Mutating a minibinder against Cas1

The target is the CRISPR-associated endonuclease Cas1 from Bacillota: MNQTLPAKKRLWRQIVAAKVANQAKCLDLAETAGGKALRAMVPFIKPGDPQNVEGRAAAFYFKALFGSDFARDDENEVNAALNYGYALFRGVAARTLAVYGFEPCLGLHHASELNNYNLADDLMEPFRPLVDLYVFLNRDTLGGGLTTAVKANLLDLANAEVLAGSERHSAAYAVERLVQSLAACLGGQKEGLVLPALTGLARHEYE

The starting binder is: SKEMNRRIKRILKILLIIATIIAIAAAYRKYGSQGSEEGRKELEESTDSILAVYFRLDMMIDEFFDELEQ

Backbone model:
């Protein structure tokens, strides 16, 4: 317990680093320039991310991916699809945390460290670029809004293949591996989280 | 003083931005005038590398002045 804050800061560093690395990978997979610039930021992420590299990376990333006029708070089909996909992974993270007996109100980053969704929000961060990649590649089909087909495709991202450590898994199972590694880190058994790395949008095949 | 350090930090950031703009403009002059897909790809790669240097230096400046205030 006495080591909880320094451990949370070290774990948050790892989550932000994975997120920014996946943002860079997303740009590479989207064939959009900016991956070198994002990867240059990663070494400057310190425990607790006091320089807000996460926010600075996100500001650069969204403009590189969706264009200089893009803003996350705009009301449009792109943002609606992003929000839907993020809510999916937030839900997967929250359910997985509950299965493993975590209190969802505990976070790694927020100053209060007490709200109902802090930890799920923290753990979903490195998965956001998977949603971003799908929405970018399919942006021309979003003119009809969040149709049943668009929602079904966003839900299927849970089955998209990612690397979790050296192993290939579905994104949903990678959330479980991340939660298991978090439990091990908080129990003092490990120092490193098992975090996802994007490979594309192909469905994972367990054979 | 802390105010002097903040002024120096701001000046260094402004100089870095100016240098970055000059480098990007040079890249546009070198690759942008070709009007080809190869020129476009070279411009994008060069700009990405220039921005990587920009962010590295920008964050090194932040680290240096954060260390001074501790």
């Amino acid at each position: 317990m006495n080591q909880t804050l320094p451990a949370k800061k070290r774990l948050w560093r790892q989550i932000v680093a994975a997120k920014v690395a996946n943002q860079a990978k997303c740009l590479d997979l989207a064939e959009t320039a900016g991956g070198k610039a994002l990867r240059a930021m990663v070494p400057f992420i310190k425990p607790g991310d006091p320089q807000n590299v996460e926010g600075r990376a996100a500001a650069f990333y969204f403009k590189a991916l969706f264009g200089s006029d893009f803003a996350r708070d705009d009301e449009n089909e792109v943002n609606a699809a992003l929000n839907y996909g993020y809510a999916l992974f937030r839900g997967v993270a929250a359910r997985t945390l509950a299965v493993y007996g975590f209190e969802p109100c505990l976070g790694l980053h927020h100053a209060s460290e007490l709200n109902n969704y802090n930890l799920a929000d923290d753990l979903m961060e490195p998965f956001r670029p998977l949603v971003d990649l799908y929405v970018f590649l399919n942006r021309d089909t979003l003119g009809g809004g969040l149709t049943t087909a668009v929602k079904a495709n966003l839900l299927d991202l849970a089955n998209a293949e990612v690397l979790a450590g050296s192993e290939r898994h579905s994104a949903a199972y990678a959330v479980e591996r991340l939660v298991q590694s978090l439990a091990a880190c908080l129990g003092g058994q490990k120092e490193g989280l098992v975090l996802p790395a994007l490979t594309g949008l192909a469905r994972h095949e367990y054979e | 003083s802390k105010e002097m350090n903040r002024r120096i930090k701001r000046i260094l950031k402004i100089l870095l931005i100016i240098a970055t703009i000059i480098a990007i403009a040079a890249a546009y002059r070198k690759y942008g005038s070709q009007g080809s897909e190869e020129g476009r790809k070279e411009l994008e790669e060069s700009t990405d590398s220039i921005l990587a240097v920009y962010f590295r230096l920008d964050m090194m400046i932040d680290e240096f002045f954060d260390e001074l205030e501790q």

Every structure and every effect on binding described here is a computed prediction, not a measurement.

1. Say we engineer A52R/M59L/E63P/D66Y into the binder's second helix. On the target, A52 touches K36, M59 rests against M41, F44, V53 and R56, E63 contacts F44 and K46, and D66 hydrogen-bonds to Q51. Predicted gain, loss, or no real change in binding? A large loss. The mutant cannot be placed reliably. Proline may disrupt the helix, and arginine may repel the target's K36.

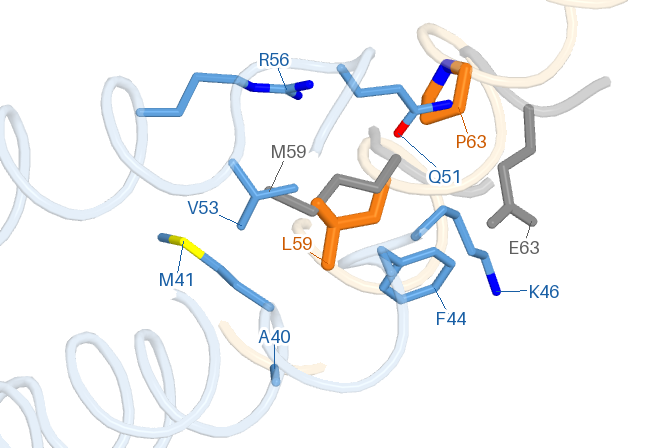
M59L/E63P overlaid on the earlier pose near target M41, F44 and K46, with old side chains gray, new ones orange and target residues blue. Throughout, dashed lines are the polar contacts of just the one model drawn; the description keeps to bonds found in a majority of the models.

2. Say whether D48E/S49M/L51Y/M60I is predicted to hurt or help binding. D48 hydrogen-bonds to the target's backbone from G34 to A37, while S49, L51 and M60 meet its K36, F60 and F44 respectively. It hurts badly, leaving no dependable binding mode. Glutamate keeps the charge but may be too long for that backbone site, though any of the four mutations could contribute.

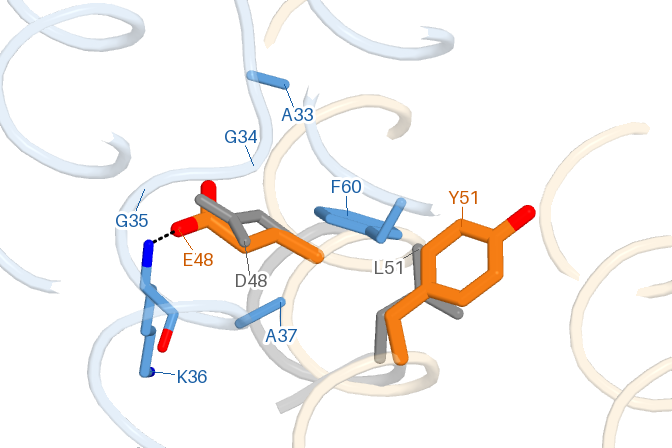
D48E/L51Y with target A33 to A37 and F60.

3. E44 grazes the target's A33, S49 bonds to its K36, and D62 and E63 form salt bridges with its R56 and K46. So, E44A/S49D/D62S/E63R: good idea or bad idea for predicted binding? Bad idea; modelled binding drops sharply. D49 pairs with the target's K36, but both old bridges vanish, as does the binder's D66 bond to Q51. R63 now faces the target's K46, so charge repulsion is a likely contributor.

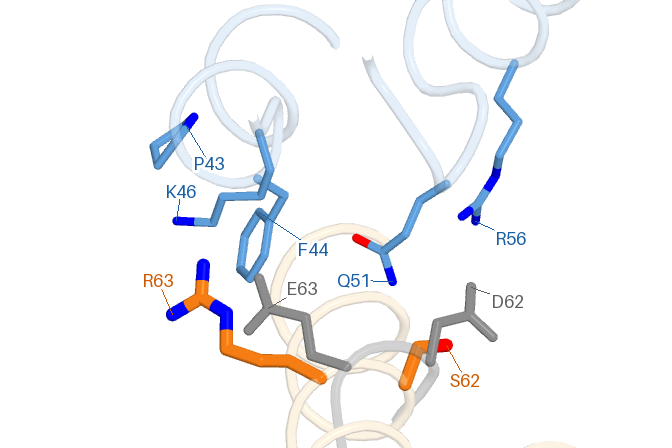
D62S/E63R with target F44, K46, Q51 and R56.

4. Tell me plainly whether E44A/F55Q helps or harms predicted binding, given that E44 only brushes the target's A33 and F55 lies against its A37, M41 and F60. It harms. A44 still brushes A33, but Q55 keeps only the contact with M41. A polar amide probably covers this hydrophobic patch less well than an aromatic ring.

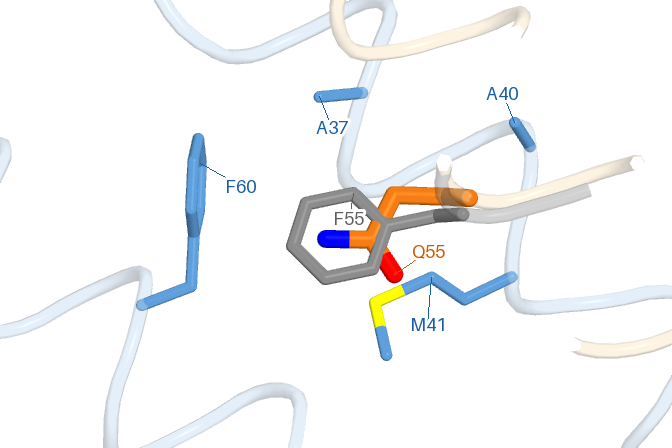
F55Q with target A37, M41 and F60.

5. E45 pairs with the target's K36, D48 grips its backbone, L51 touches its F60 and D66 bonds to its Q51. What does E45Q/D48L/L51W/D66T do to the computed strength of the complex? It weakens it. The binder settles differently, with L48 against the target's A33, F60 and A64, and W51 against its F60 and K63. T66 keeps the Q51 bond. The new packing apparently cannot make up for losing the backbone bonds and the contacts with the target's K36.

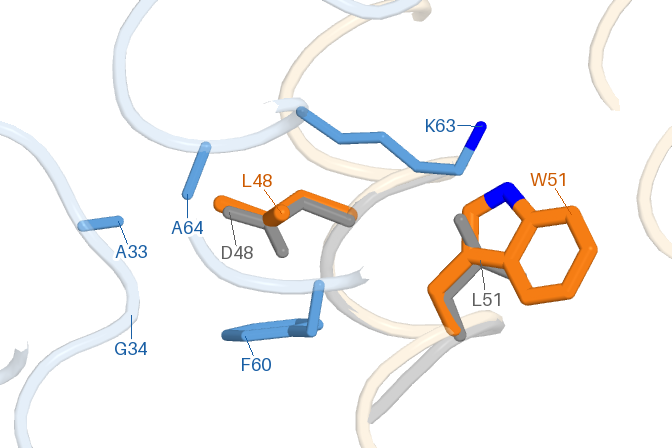
D48L/L51W with target A33, F60, K63 and A64, the old binder overlaid on the new pose.

6. Binder S36 sits in a loop without lasting target contact, while E63 leans on the target's F44 and pairs with its K46. Might you tell me whether S36T/E63D makes a weaker binder in the prediction? Not weaker; stronger, in fact, and this becomes the running best. D63 gives up F44 but keeps the salt bridge and adds a hydrogen bond to the target's Q51. The shorter acid may fit between those polar partners, although T36, still without steady contact, could matter indirectly.

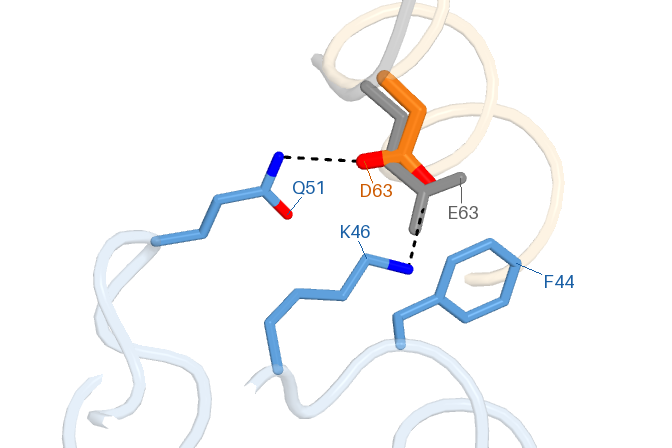
E63D with target F44, K46 and Q51.

7. Say we put D58W/D63T into the new running best, replacing acids that pair with the target's R56 and K46. Does predicted binding rise, fall or hold? It falls steeply. T63 still bonds to the target's Q51, but both salt bridges go. W58 hardly reaches the target's R56, and the binder's M59 loses touch with it too. These basic residues seem to want acidic partners.

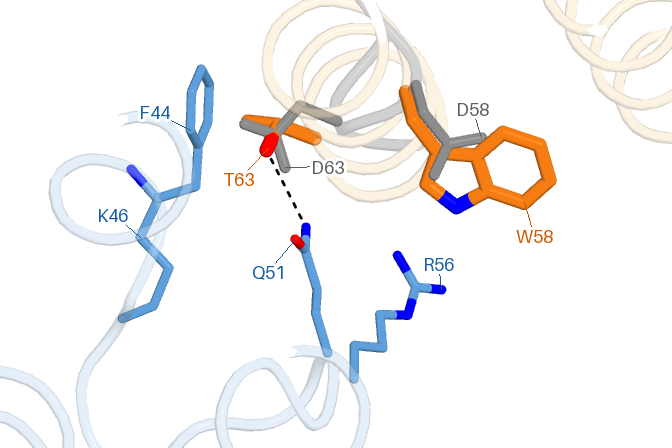
D58W/D63T with target F44, K46, Q51 and R56.

8. Say whether A52F/F55L/D63N/D66G should hurt or help binding. On the target, A52 touches K36, F55 covers A37, M41 and F60, D63 engages K46 and Q51, and D66 bonds to Q51. It hurts greatly in the prediction, and no trustworthy pose emerges. Crowding at 52, a smaller side chain at 55, lost charge at 63 and a helix-loosening glycine are all plausible causes.

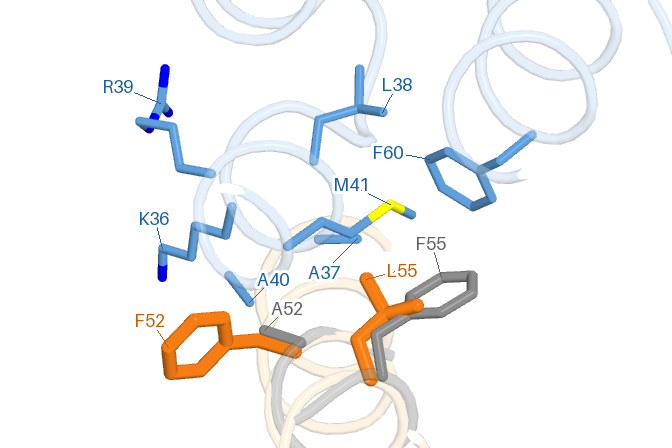
A52F/F55L overlaid on the earlier pose, with target K36, A37, M41 and F60.

9. S49 and A52 contact the target's K36, F55 sits on the patch around its M41, and D62 pairs with its R56. How about S49A/A52L/F55W/D62N: good idea or bad? Bad idea; predicted binding plunges, and the binder's position becomes uncertain. Leucine and tryptophan may overfill snug sites, while the other mutations remove a hydroxyl and a charge.

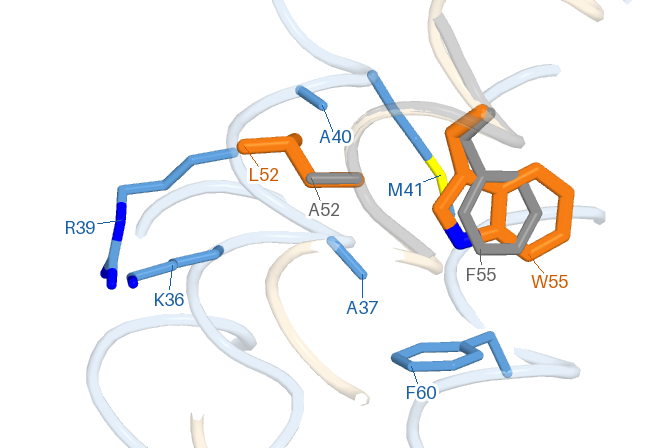
A52L/F55W overlaid on the earlier pose, with target K36, A37, M41 and F60.

10. Tell me plainly whether R56K/M59L is expected to help or harm binding. The binder's R56 rests on target F44, and its M59 on target M41, F44, V53 and R56. It harms. K56 still meets F44, but L59 no longer reaches V53. The shorter, branched leucine probably fills this hollow less completely.

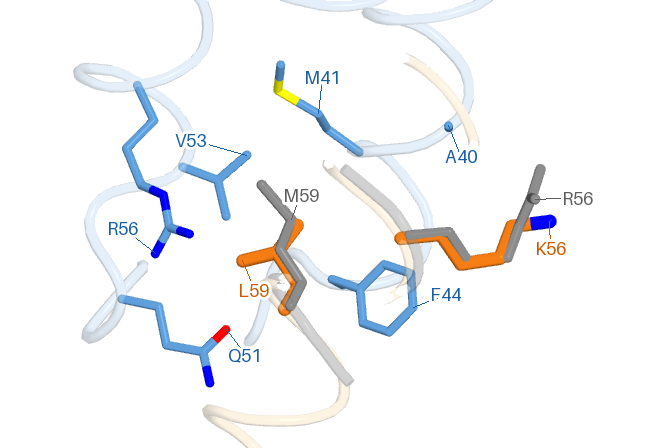
R56K/M59L with target M41, F44, V53 and R56.

11. T47 and E67 make no lasting target contact, M59 occupies the hollow beside the target's M41 and F44, and D66 bonds to its Q51. What does T47V/M59F/D66N/E67A do to the modelled complex? It strengthens it, and all four mutations join the running best. F59 keeps methionine's partners and adds the target's Q51. N66 now only skims Q51, and the binder's D62 loses its salt bridge. Fuller packing by the ring may outweigh those losses, but no mutant tests M59F alone.

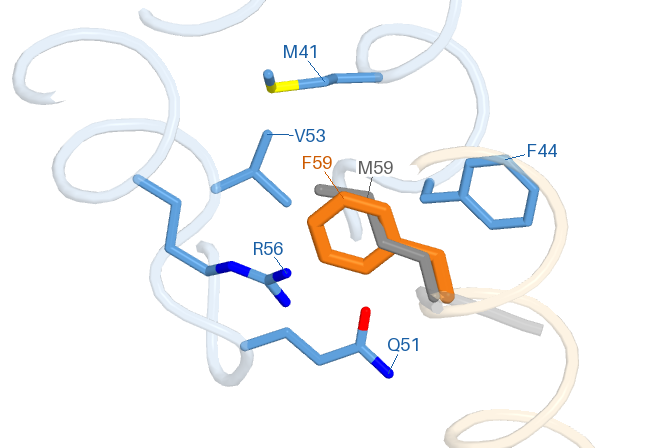
M59F with target M41, F44, Q51, V53 and R56.

12. In this running best, D58 and D63 pair with the target's R56 and K46, F59 fills the hollow and N66 skims its Q51. I wonder whether D58W/F59R/D63S/N66S weakens predicted binding? Yes, drastically, and no convincing complex forms. Removing two acids while putting arginine in a largely hydrophobic site beside the target's R56 is probably too costly.

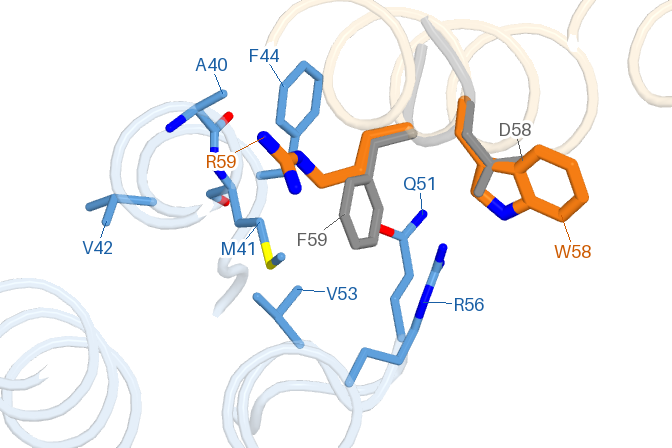
D58W/F59R overlaid on the earlier pose, with target M41, F44, V53 and R56.

13. Say we introduce D48N/D62N, where D48 holds the target's backbone from G34 to A37 and D62 lies loosely near its Q51 and R56. Predicted gain, loss, or no real change? A heavy loss. N48 stays against the target's A33 and G34 but loses the backbone bonds. N62 and the backbone of F59 bond to the target's Q51, while D63 parts from its K46. The backbone site begins a target helix, where free NH groups likely prefer a carboxylate to a neutral amide.

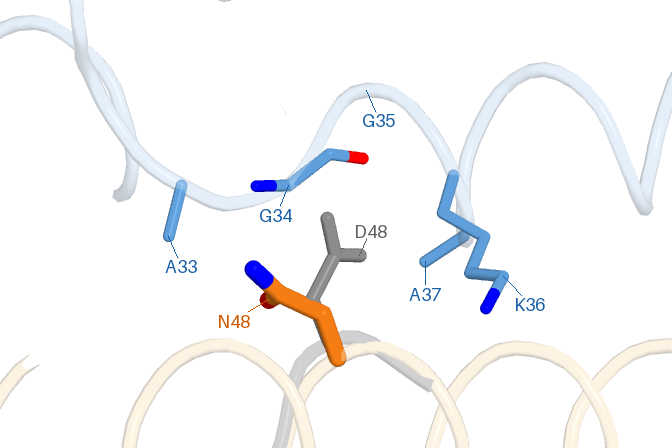
D48N with target A33 to A37.

14. Say whether D48F/A52V/M60A/D62S hurts or helps computed binding. D48 caps that target helix, A52 and M60 touch the target's K36 and F44, and D62 makes only glancing contact. It hurts severely, with no credible placement of the binder. Phenylalanine's ring cannot replace aspartate's hydrogen bonds, and alanine would offer the target's F44 less cover.

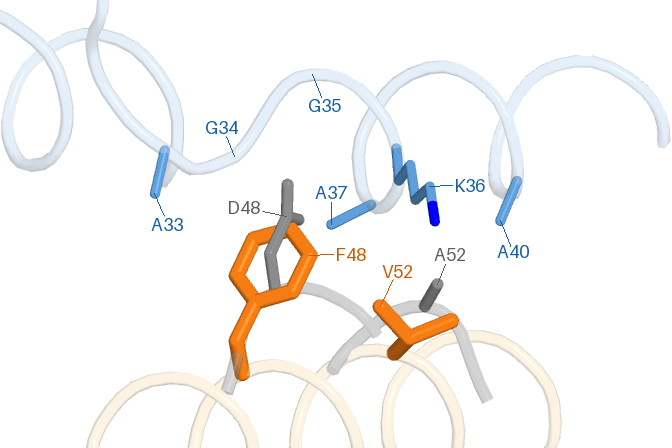
D48F/A52V with target A33 to A37 and A40.

15. E44 grazes the target's A33, D48 binds its backbone, and F55 and F59 share its M41. Is E44R/D48S/F55I/F59L a good idea or a bad one for binding? Bad idea; predicted affinity falls a long way, and the pose is unresolved. The capping charge and both rings go together, so the blame cannot be divided.

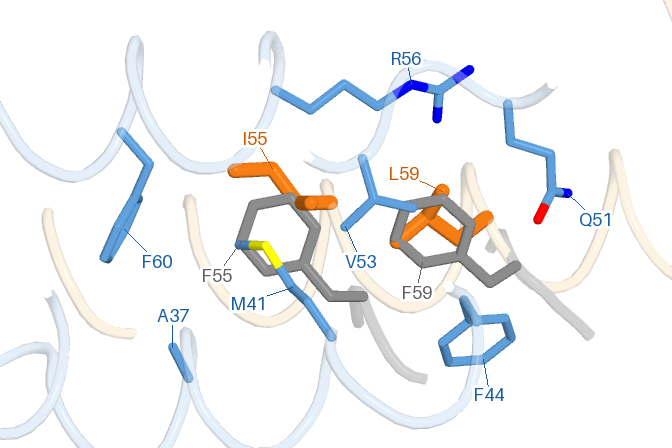
F55I/F59L with target M41, F44, V53 and F60.

16. E45, D58 and D63 pair with the target's K36, R56 and K46, D63 also bonds to its Q51, and binder R56 rests on its F44. Tell me plainly whether E45D/R56K/D58S/D63E helps or harms predicted binding. Neither, really, so the running best stays. D45 and E63 keep their salt bridges, E63 trades Q51 for F44, and K56 stays on F44. S58 loses its bridge, but the binder's D62 takes over the target's R56, which probably compensates. The tolerance of K56 here also points toward M59L as the trouble in mutant 10.

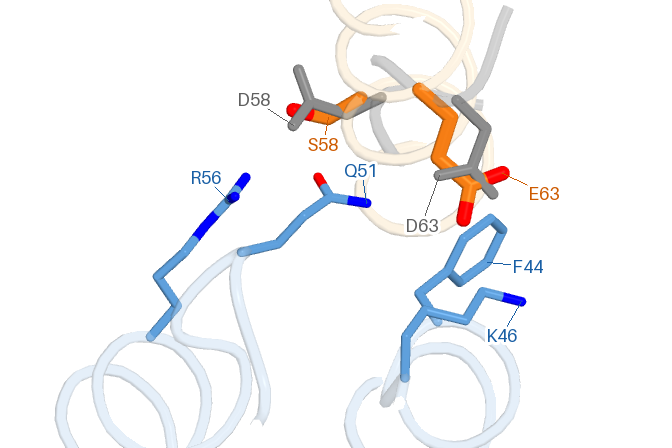
D58S/D63E with target F44, K46, Q51 and R56.

The best design overall is mutant 11, which carries S36T/T47V/M59F/E63D/D66N/E67A. It is predicted to bind far better than the start, with a confidently modelled interface: SKEMNRRIKRILKILLIIATIIAIAAAYRKYGSQGTEEGRKELEESVDSILAVYFRLDFMIDDFFNALEQ

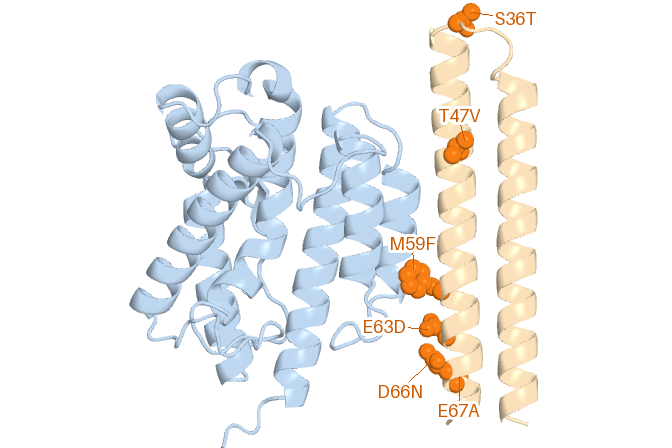
The whole final complex, with the target pale blue, the binder pale orange and side chains that differ from the start as orange spheres.

The predictions favor a binder helix with a hydrophobic middle and acids on either side, although the mutations always come in groups and single roles remain inferred. Aspartate at binder position 48 caps the target's G34 to A37 backbone, and every mutant replacing it fares worse. Phenylalanines at 55 and 59 cover the target's surface around M41, F44, V53 and F60, supported by the binder's L51, R56 and M60. Position 52 does best as a small alanine.

The target's K36, K46 and R56 favor acids at binder positions 45, 63 and either 58 or 62, with some freedom in side-chain length at 45 and 63. The predictions argue against neutralizing 48 or 63, placing positive charges beside those basic residues, trading either ring for a smaller or polar side chain, and putting proline or glycine in the binding helix.